# A nanobody against bacterial 8-oxo-dGTP diphosphatase

Target sequence: MDHHHVAIALISRHGRWLVQQRRAGVPLAGSWEFPGGKVEAGESGATALLREVMEEVGMAVTIDRALPPLTHDYADRRVTLHPFVCTATDAPVACEGQLLRWVTAEELANLEIPAANRALLSHLQAGEGAR

Starting nanobody: QVQLVESGGGLVQPGRSLRLSCAASGYTESFLLMAWYRQAPGKQRELVASISINGNTYYADSVKGRFTISRDNGKNTVYLQMNSLKPEDTAVYYCNVGSGKYWGQGTQVTVSS

Structure prediction before any mutation:
Amino acid sequence: MDHHHVAIALISRHGRWLVQQRRAGVPLAGSWEFPGGKVEAGESGATALLREVMEEVGMAVTIDRALPPLTHDYADRRVTLHPFVCTATDAPVACEGQLLRWVTAEELANLEIPAANRALLSHLQAGEGAR
Amino acid sequence: QVQLVESGGGLVQPGRSLRLSCAASGYTESFLLMAWYRQAPGKQRELVASISINGNTYYADSVKGRFTISRDNGKNTVYLQMNSLKPEDTAVYYCNVGSGKYWGQGTQVTVSS
């Protein structure tokens, strides 16, 4: 079974989290997710996070802390999410032409999100990542 | 049609500097993200540095403190100032815009004594 590690950025402002909608032509197109991406071989989760956030939303973020990893098993692969609480001062840019939104945890719960990400909702609803 | 032209590569001794540039033509808007990649013989292509339209930058750990990426939005041009060059920096350097959509032909950088 393949095991993928994905770093994700929890970027918040005024009680809202930055999310993006996956574009057509990629896996899970139409789903909403946090900025981030796959951790490459020999790369730390923090390095992958900074690289992917810049690539996707054009932000140079500061990592404040890591949250506990969340693992989800799909039929053909295991995915472990590595969430990082981040701060940034600049406005995001949709570098890949994706839709960007600032959403509350409640709004995010009503969006189509990947199964692996649903476990994270309880942390956001409890106020985790906003600290 | 978007065309990317890299320039500034060459053969230099360790410790010297080079400045790469990449001009994009055939596109009417500023690119939201511009980047430099490199590929050494027998290795996978790797990201060296990127810069957003707002001027935020990212650098690979292997080049931090030695390389500086910059851009001129009015000219759709991205630059890479490479200082304190090492033999490990030997590679073909590629300009990338459009989040992987458009690539230049590459410019060779060779660092050897």

The site on this enzyme combines helical residues (Thr47, Leu50, Arg51, Met54, Glu55) with loop residues (Gly58, Met59, Ala60, Asp90, Ala91, Val93, Ala94, Cys95). Numbering is sequential along each chain, and every swap is in the nanobody. All structures and binding outcomes here are predictions from modelled interfaces, not measurements.

## CDR2 and the target surface around Met54

Problem: How do p.Asn56Tyr and p.Thr57Ile in CDR2 affect the starting design?

Solution: Predicted affinity decreases sharply, with no reliable pose. Binder Asn56 rests against target Met54 and Ala60 and hydrogen-bonds to Asp90 and the Gly58 backbone, while binder Thr57 only grazes the target. Tyrosine probably cannot reproduce the amide's bonds. The start remains the running best.

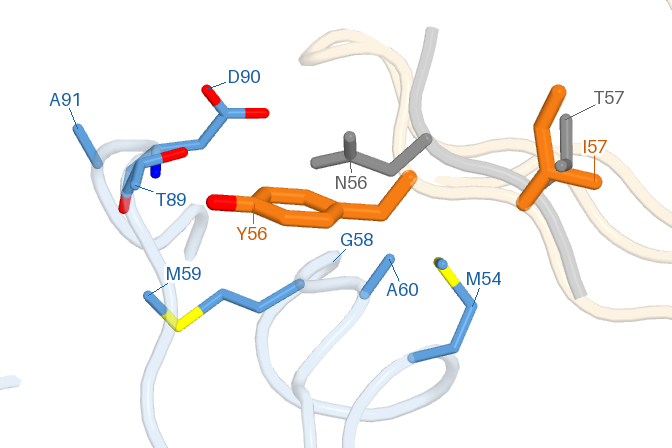
Overlay of p.Asn56Tyr and p.Thr57Ile on the earlier pose near target Met54, Gly58 and Asp90, with old side chains gray, new ones orange and target residues blue. Here and below, any dashes link polar atoms that lie close in one sampled model; the text goes by what most predictions agree on, which may be fewer bonds.

Problem: What about p.Ser50Leu with p.Asn56Ile?

Solution: Predicted binding is much weaker, and placement is uncertain. Binder Ser50 only brushes target Met54. Isoleucine at 56 has no polar group to offer target Gly58 or Asp90, a plausible cost. Neither swap is kept.

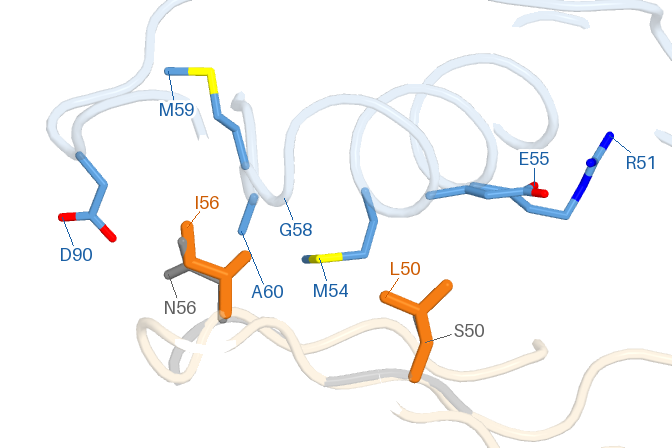
Overlay of p.Ser50Leu and p.Asn56Ile near target Met54, Gly58 and Asp90.

Problem: What follows from p.Ser50Asp and p.Asn54Ile, both in CDR2?

Solution: Computed binding falls steeply, without a dependable pose, and the pair is dropped. Binder Asn54 merely skims target Ala91 and Val93, so lost contacts explain little. A charge beside hydrophobic target Met54 may be unfavorable.

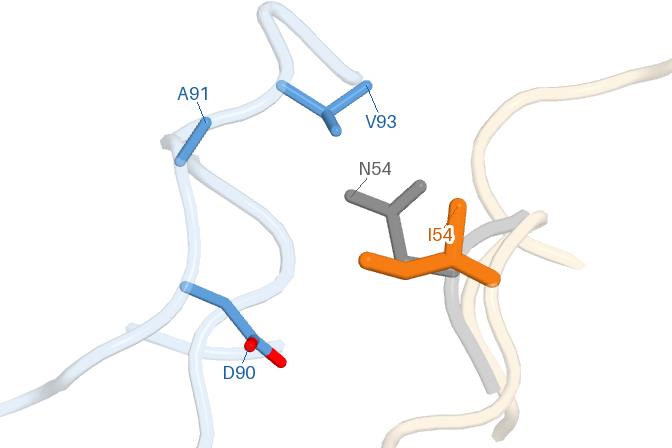
Overlay of p.Asn54Ile near target Asp90, Ala91 and Val93.

Problem: How does p.Leu32Ala in CDR1 fare with p.Ser50Asn?

Solution: The pair is predicted to impair binding severely and is discarded. Binder Leu32 lies against target Val93 and Cys95, which alanine may be too short to reach. Asparagine's effect near target Met54 is unclear without a trustworthy pose.

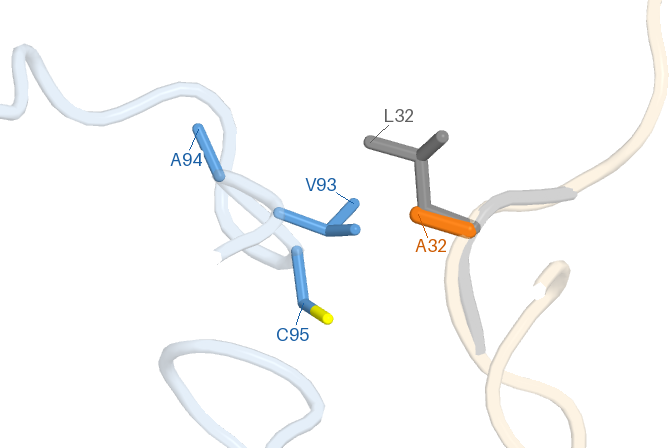
Overlay of p.Leu32Ala near target Val93, Ala94 and Cys95.

Problem: What happens with p.Asn56Lys and p.Thr57Trp?

Solution: Predicted affinity decreases greatly, leaving the pose unresolved and the running best unchanged. Lysine could in principle pair with target Asp90, but probably lacks the compact amide's fit. Tryptophan also adds bulk near target Met54 and Ala60.

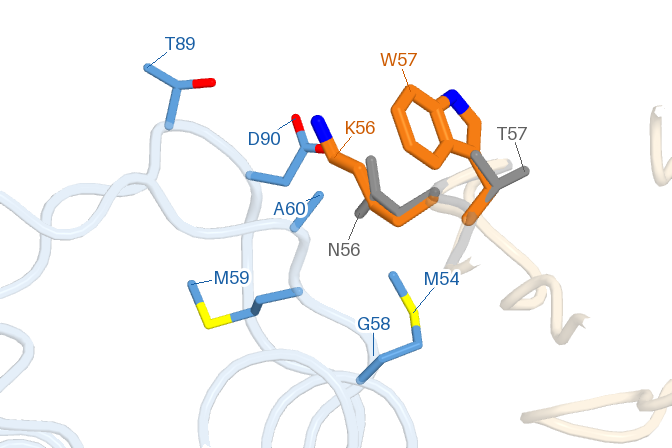
Overlay of p.Asn56Lys and p.Thr57Trp near target Met54, Ala60 and Asp90.

## The target loops at Gly58, Val93 and Cys95

Problem: What do p.Ser52Phe in CDR2 and p.Ser99Glu in CDR3 do?

Solution: They are predicted to be very harmful, yield no convincing pose and are dropped. Binder Ser52 nestles against target Gly58 and hydrogen-bonds to its backbone, where a ring may not fit. Binder Ser99 bonds to the target Cys95 backbone, and glutamate there might repel target Glu55 and Glu96.

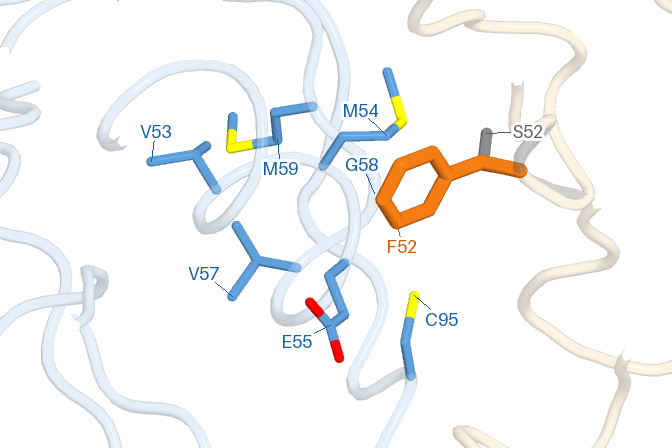
Overlay of p.Ser52Phe near target Met54, Glu55 and Gly58.

Problem: How does the aromatic pair p.Leu32Phe and p.Asn54Tyr perform?

Solution: Computed binding goes far down, with placement in doubt, so the start stays. Both binder positions face target Val93, Leu32 closely and Asn54 loosely. Rigid rings could crowd this loop.

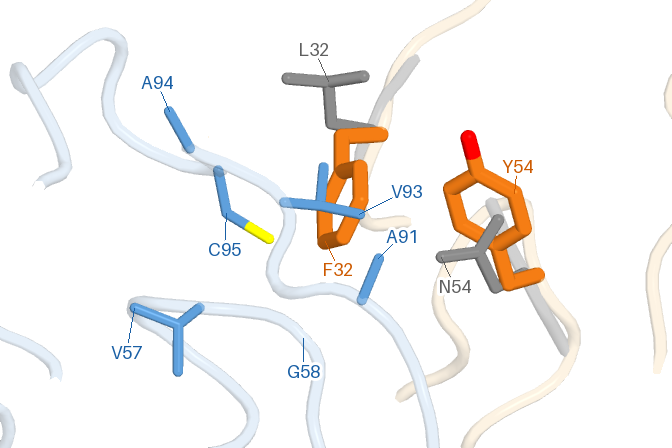
Overlay of p.Leu32Phe and p.Asn54Tyr near target Ala91, Val93 and Cys95.

Problem: What results from p.Ile53Arg in CDR2 with p.Ser99Lys?

Solution: Predicted binding is far weaker, no pose is credible, and neither swap survives. Arginine replaces binder Ile53's hydrophobic contact with target Val93 with a charged group. Lysine might suit nearby target glutamates, but any benefit is hidden in this pair.

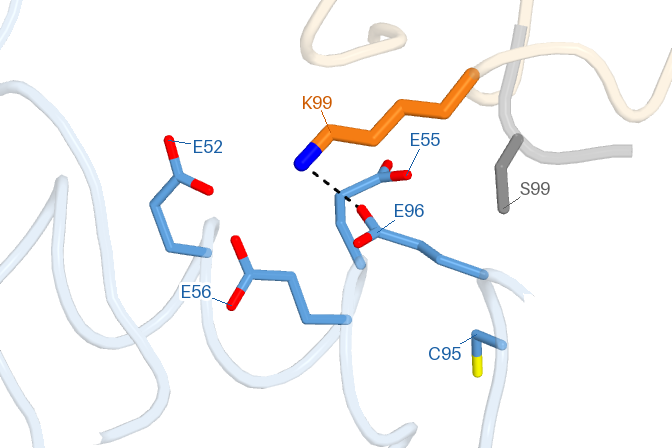
Close-up of p.Ser99Lys near target Glu55, Cys95 and Glu96.

Problem: And p.Leu32Arg with p.Ser99Ala?

Solution: Predicted affinity decreases markedly, with no settled pose, and the variant is set aside. Alanine removes the hydroxyl near target Cys95, while arginine brings charge to target Val93. Smaller, aromatic and charged replacements all accompany losses, suggesting that leucine suits binder position 32.

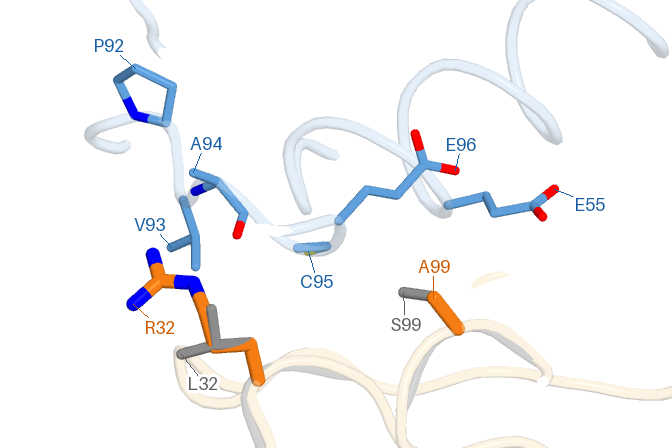
Overlay of p.Leu32Arg and p.Ser99Ala near target Val93, Cys95 and Glu96.

## The target helix from Thr47 to Glu55

Problem: What is the effect of p.Asn56Val and p.Tyr58Arg in CDR2?

Solution: They are predicted to impair binding greatly, leave the pose uncertain and are not kept. Binder Tyr58 covers target Leu50, Arg51 and Met54, where arginine would meet a like charge. Valine also removes Asn56's hydrogen-bonding amide.

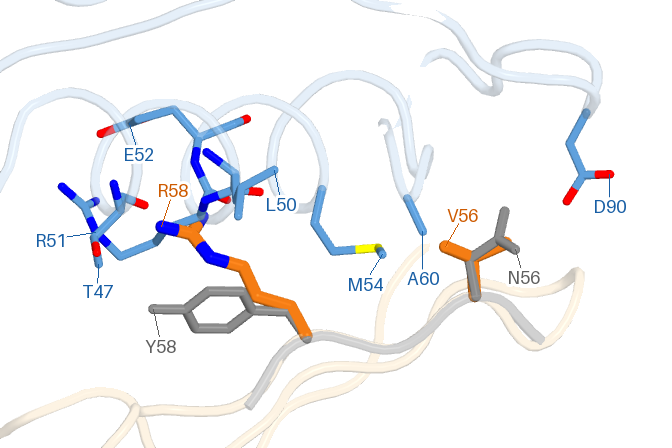
Overlay of p.Asn56Val and p.Tyr58Arg near target Arg51, Met54 and Asp90.

Problem: What do p.Ser99Val and p.Gly100Arg in CDR3 do?

Solution: Predicted binding is much stronger, and this variant becomes the running best. Binder Val99 trades serine's hydrogen bond for packing against target Glu55, Cys95 and Glu96. Binder Gly100 had no lasting contact, whereas Arg100 forms a salt bridge with target Glu55. Packing and charge pairing may both contribute.

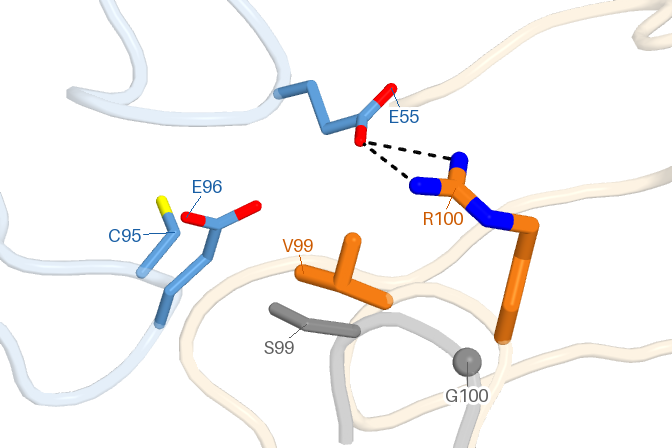
Close-up of p.Ser99Val and p.Gly100Arg with target Glu55, Cys95 and Glu96.

Problem: On this background, how do p.Leu33Met in CDR1 and p.Arg100Ile fare?

Solution: Computed binding drops heavily, without a reliable pose, so Leu33 and Arg100 stay. Isoleucine cannot form the salt bridge to target Glu55. Flexible methionine may also disturb binder Leu33's fit against target Met54, Glu55 and Cys95.

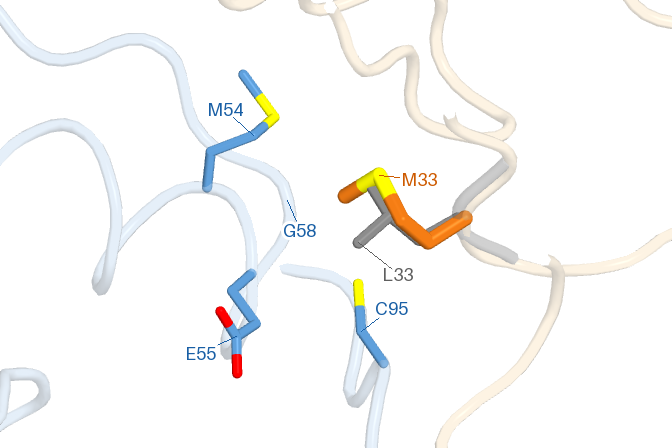
Overlay of p.Leu33Met near target Met54, Glu55 and Cys95.

Problem: What comes of p.Ile53Leu with p.Tyr58Glu?

Solution: The pair is predicted to be highly harmful, gives no firm pose and is discarded. Leucine keeps a hydrophobic side chain near target Val93. Glutamate might attract target Arg51, but sacrifices the ring covering target Leu50 and Met54, probably the greater disruption.

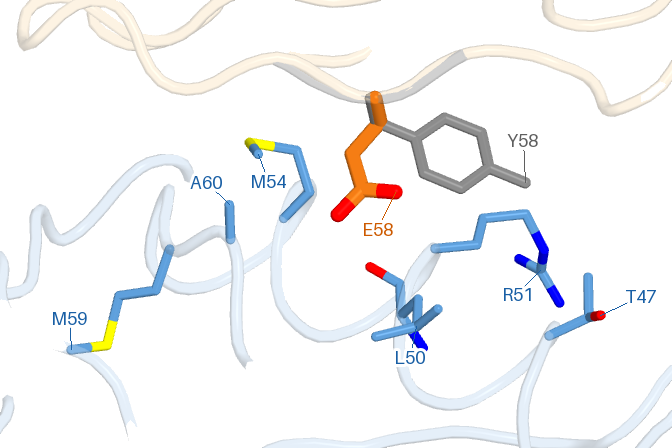
Overlay of p.Tyr58Glu near target Leu50, Arg51 and Met54.

Problem: How about p.Leu33Ala and p.Tyr58His?

Solution: Predicted affinity decreases substantially, placement is doubtful, and the running best stands. Alanine is shorter than leucine, and histidine is smaller and more polar than tyrosine. Both could leave target Met54 less well covered.

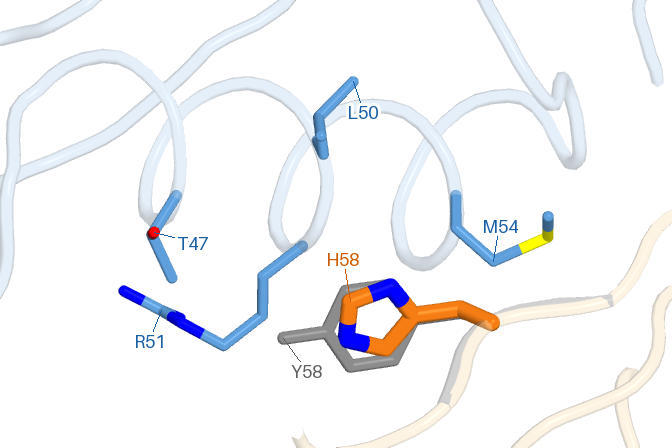
Overlay of p.Tyr58His near target Leu50, Arg51 and Met54.

Problem: What happens with p.Ser50Ile and p.Tyr58Phe?

Solution: Predicted affinity increases, and both swaps are kept. Binder Ile50 presses against target Met54, which serine only grazed. Binder Phe58 retains target Leu50, Arg51 and Met54 and adds Thr47. Better hydrophobic coverage plausibly outweighs the loss of contacts from binder Ile53 to target Val93 and from binder Val99 to target Cys95 and Glu96. Neither swap can be credited alone.

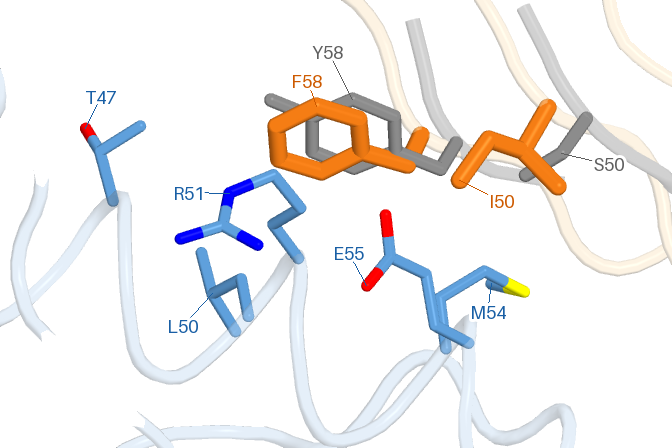
Close-up of p.Ser50Ile and p.Tyr58Phe with target Thr47, Leu50, Arg51 and Met54.

## The whole interface

The best design carries p.Ser50Ile, p.Tyr58Phe, p.Ser99Val and p.Gly100Arg. Its predicted binding is far stronger than the start's, and its interface is modelled with confidence.

Final nanobody: QVQLVESGGGLVQPGRSLRLSCAASGYTESFLLMAWYRQAPGKQRELVAIISINGNTFYADSVKGRFTISRDNGKNTVYLQMNSLKPEDTAVYYCNVGVRKYWGQGTQVTVSS

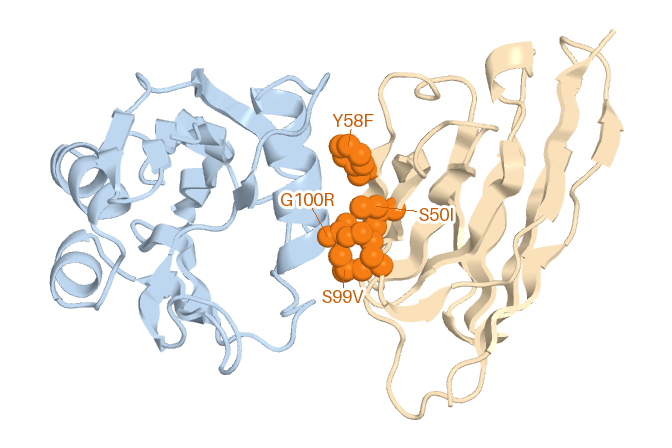
The final complex, with the target pale blue, the binder pale orange and changed side chains as orange spheres.

The predictions favor hydrophobic cover around target Met54 from binder Leu33, Ile50 and Phe58, with framework Leu47 against target Arg51. At target Glu55 they favor binder Val99 for packing and Arg100 for positive charge. The target loops appear to suit binder Leu32 at Val93, a small Ser52 at Gly58, and Asn56 hydrogen-bonding to Asp90 and the Gly58 backbone.

Because swaps came in pairs, the cautions for each position are inferences. The predictions argue against replacing binder Leu32, Leu33 or Asn56, adding bulk at 52, putting charged residues or histidine at 58, and giving up the charge at 100.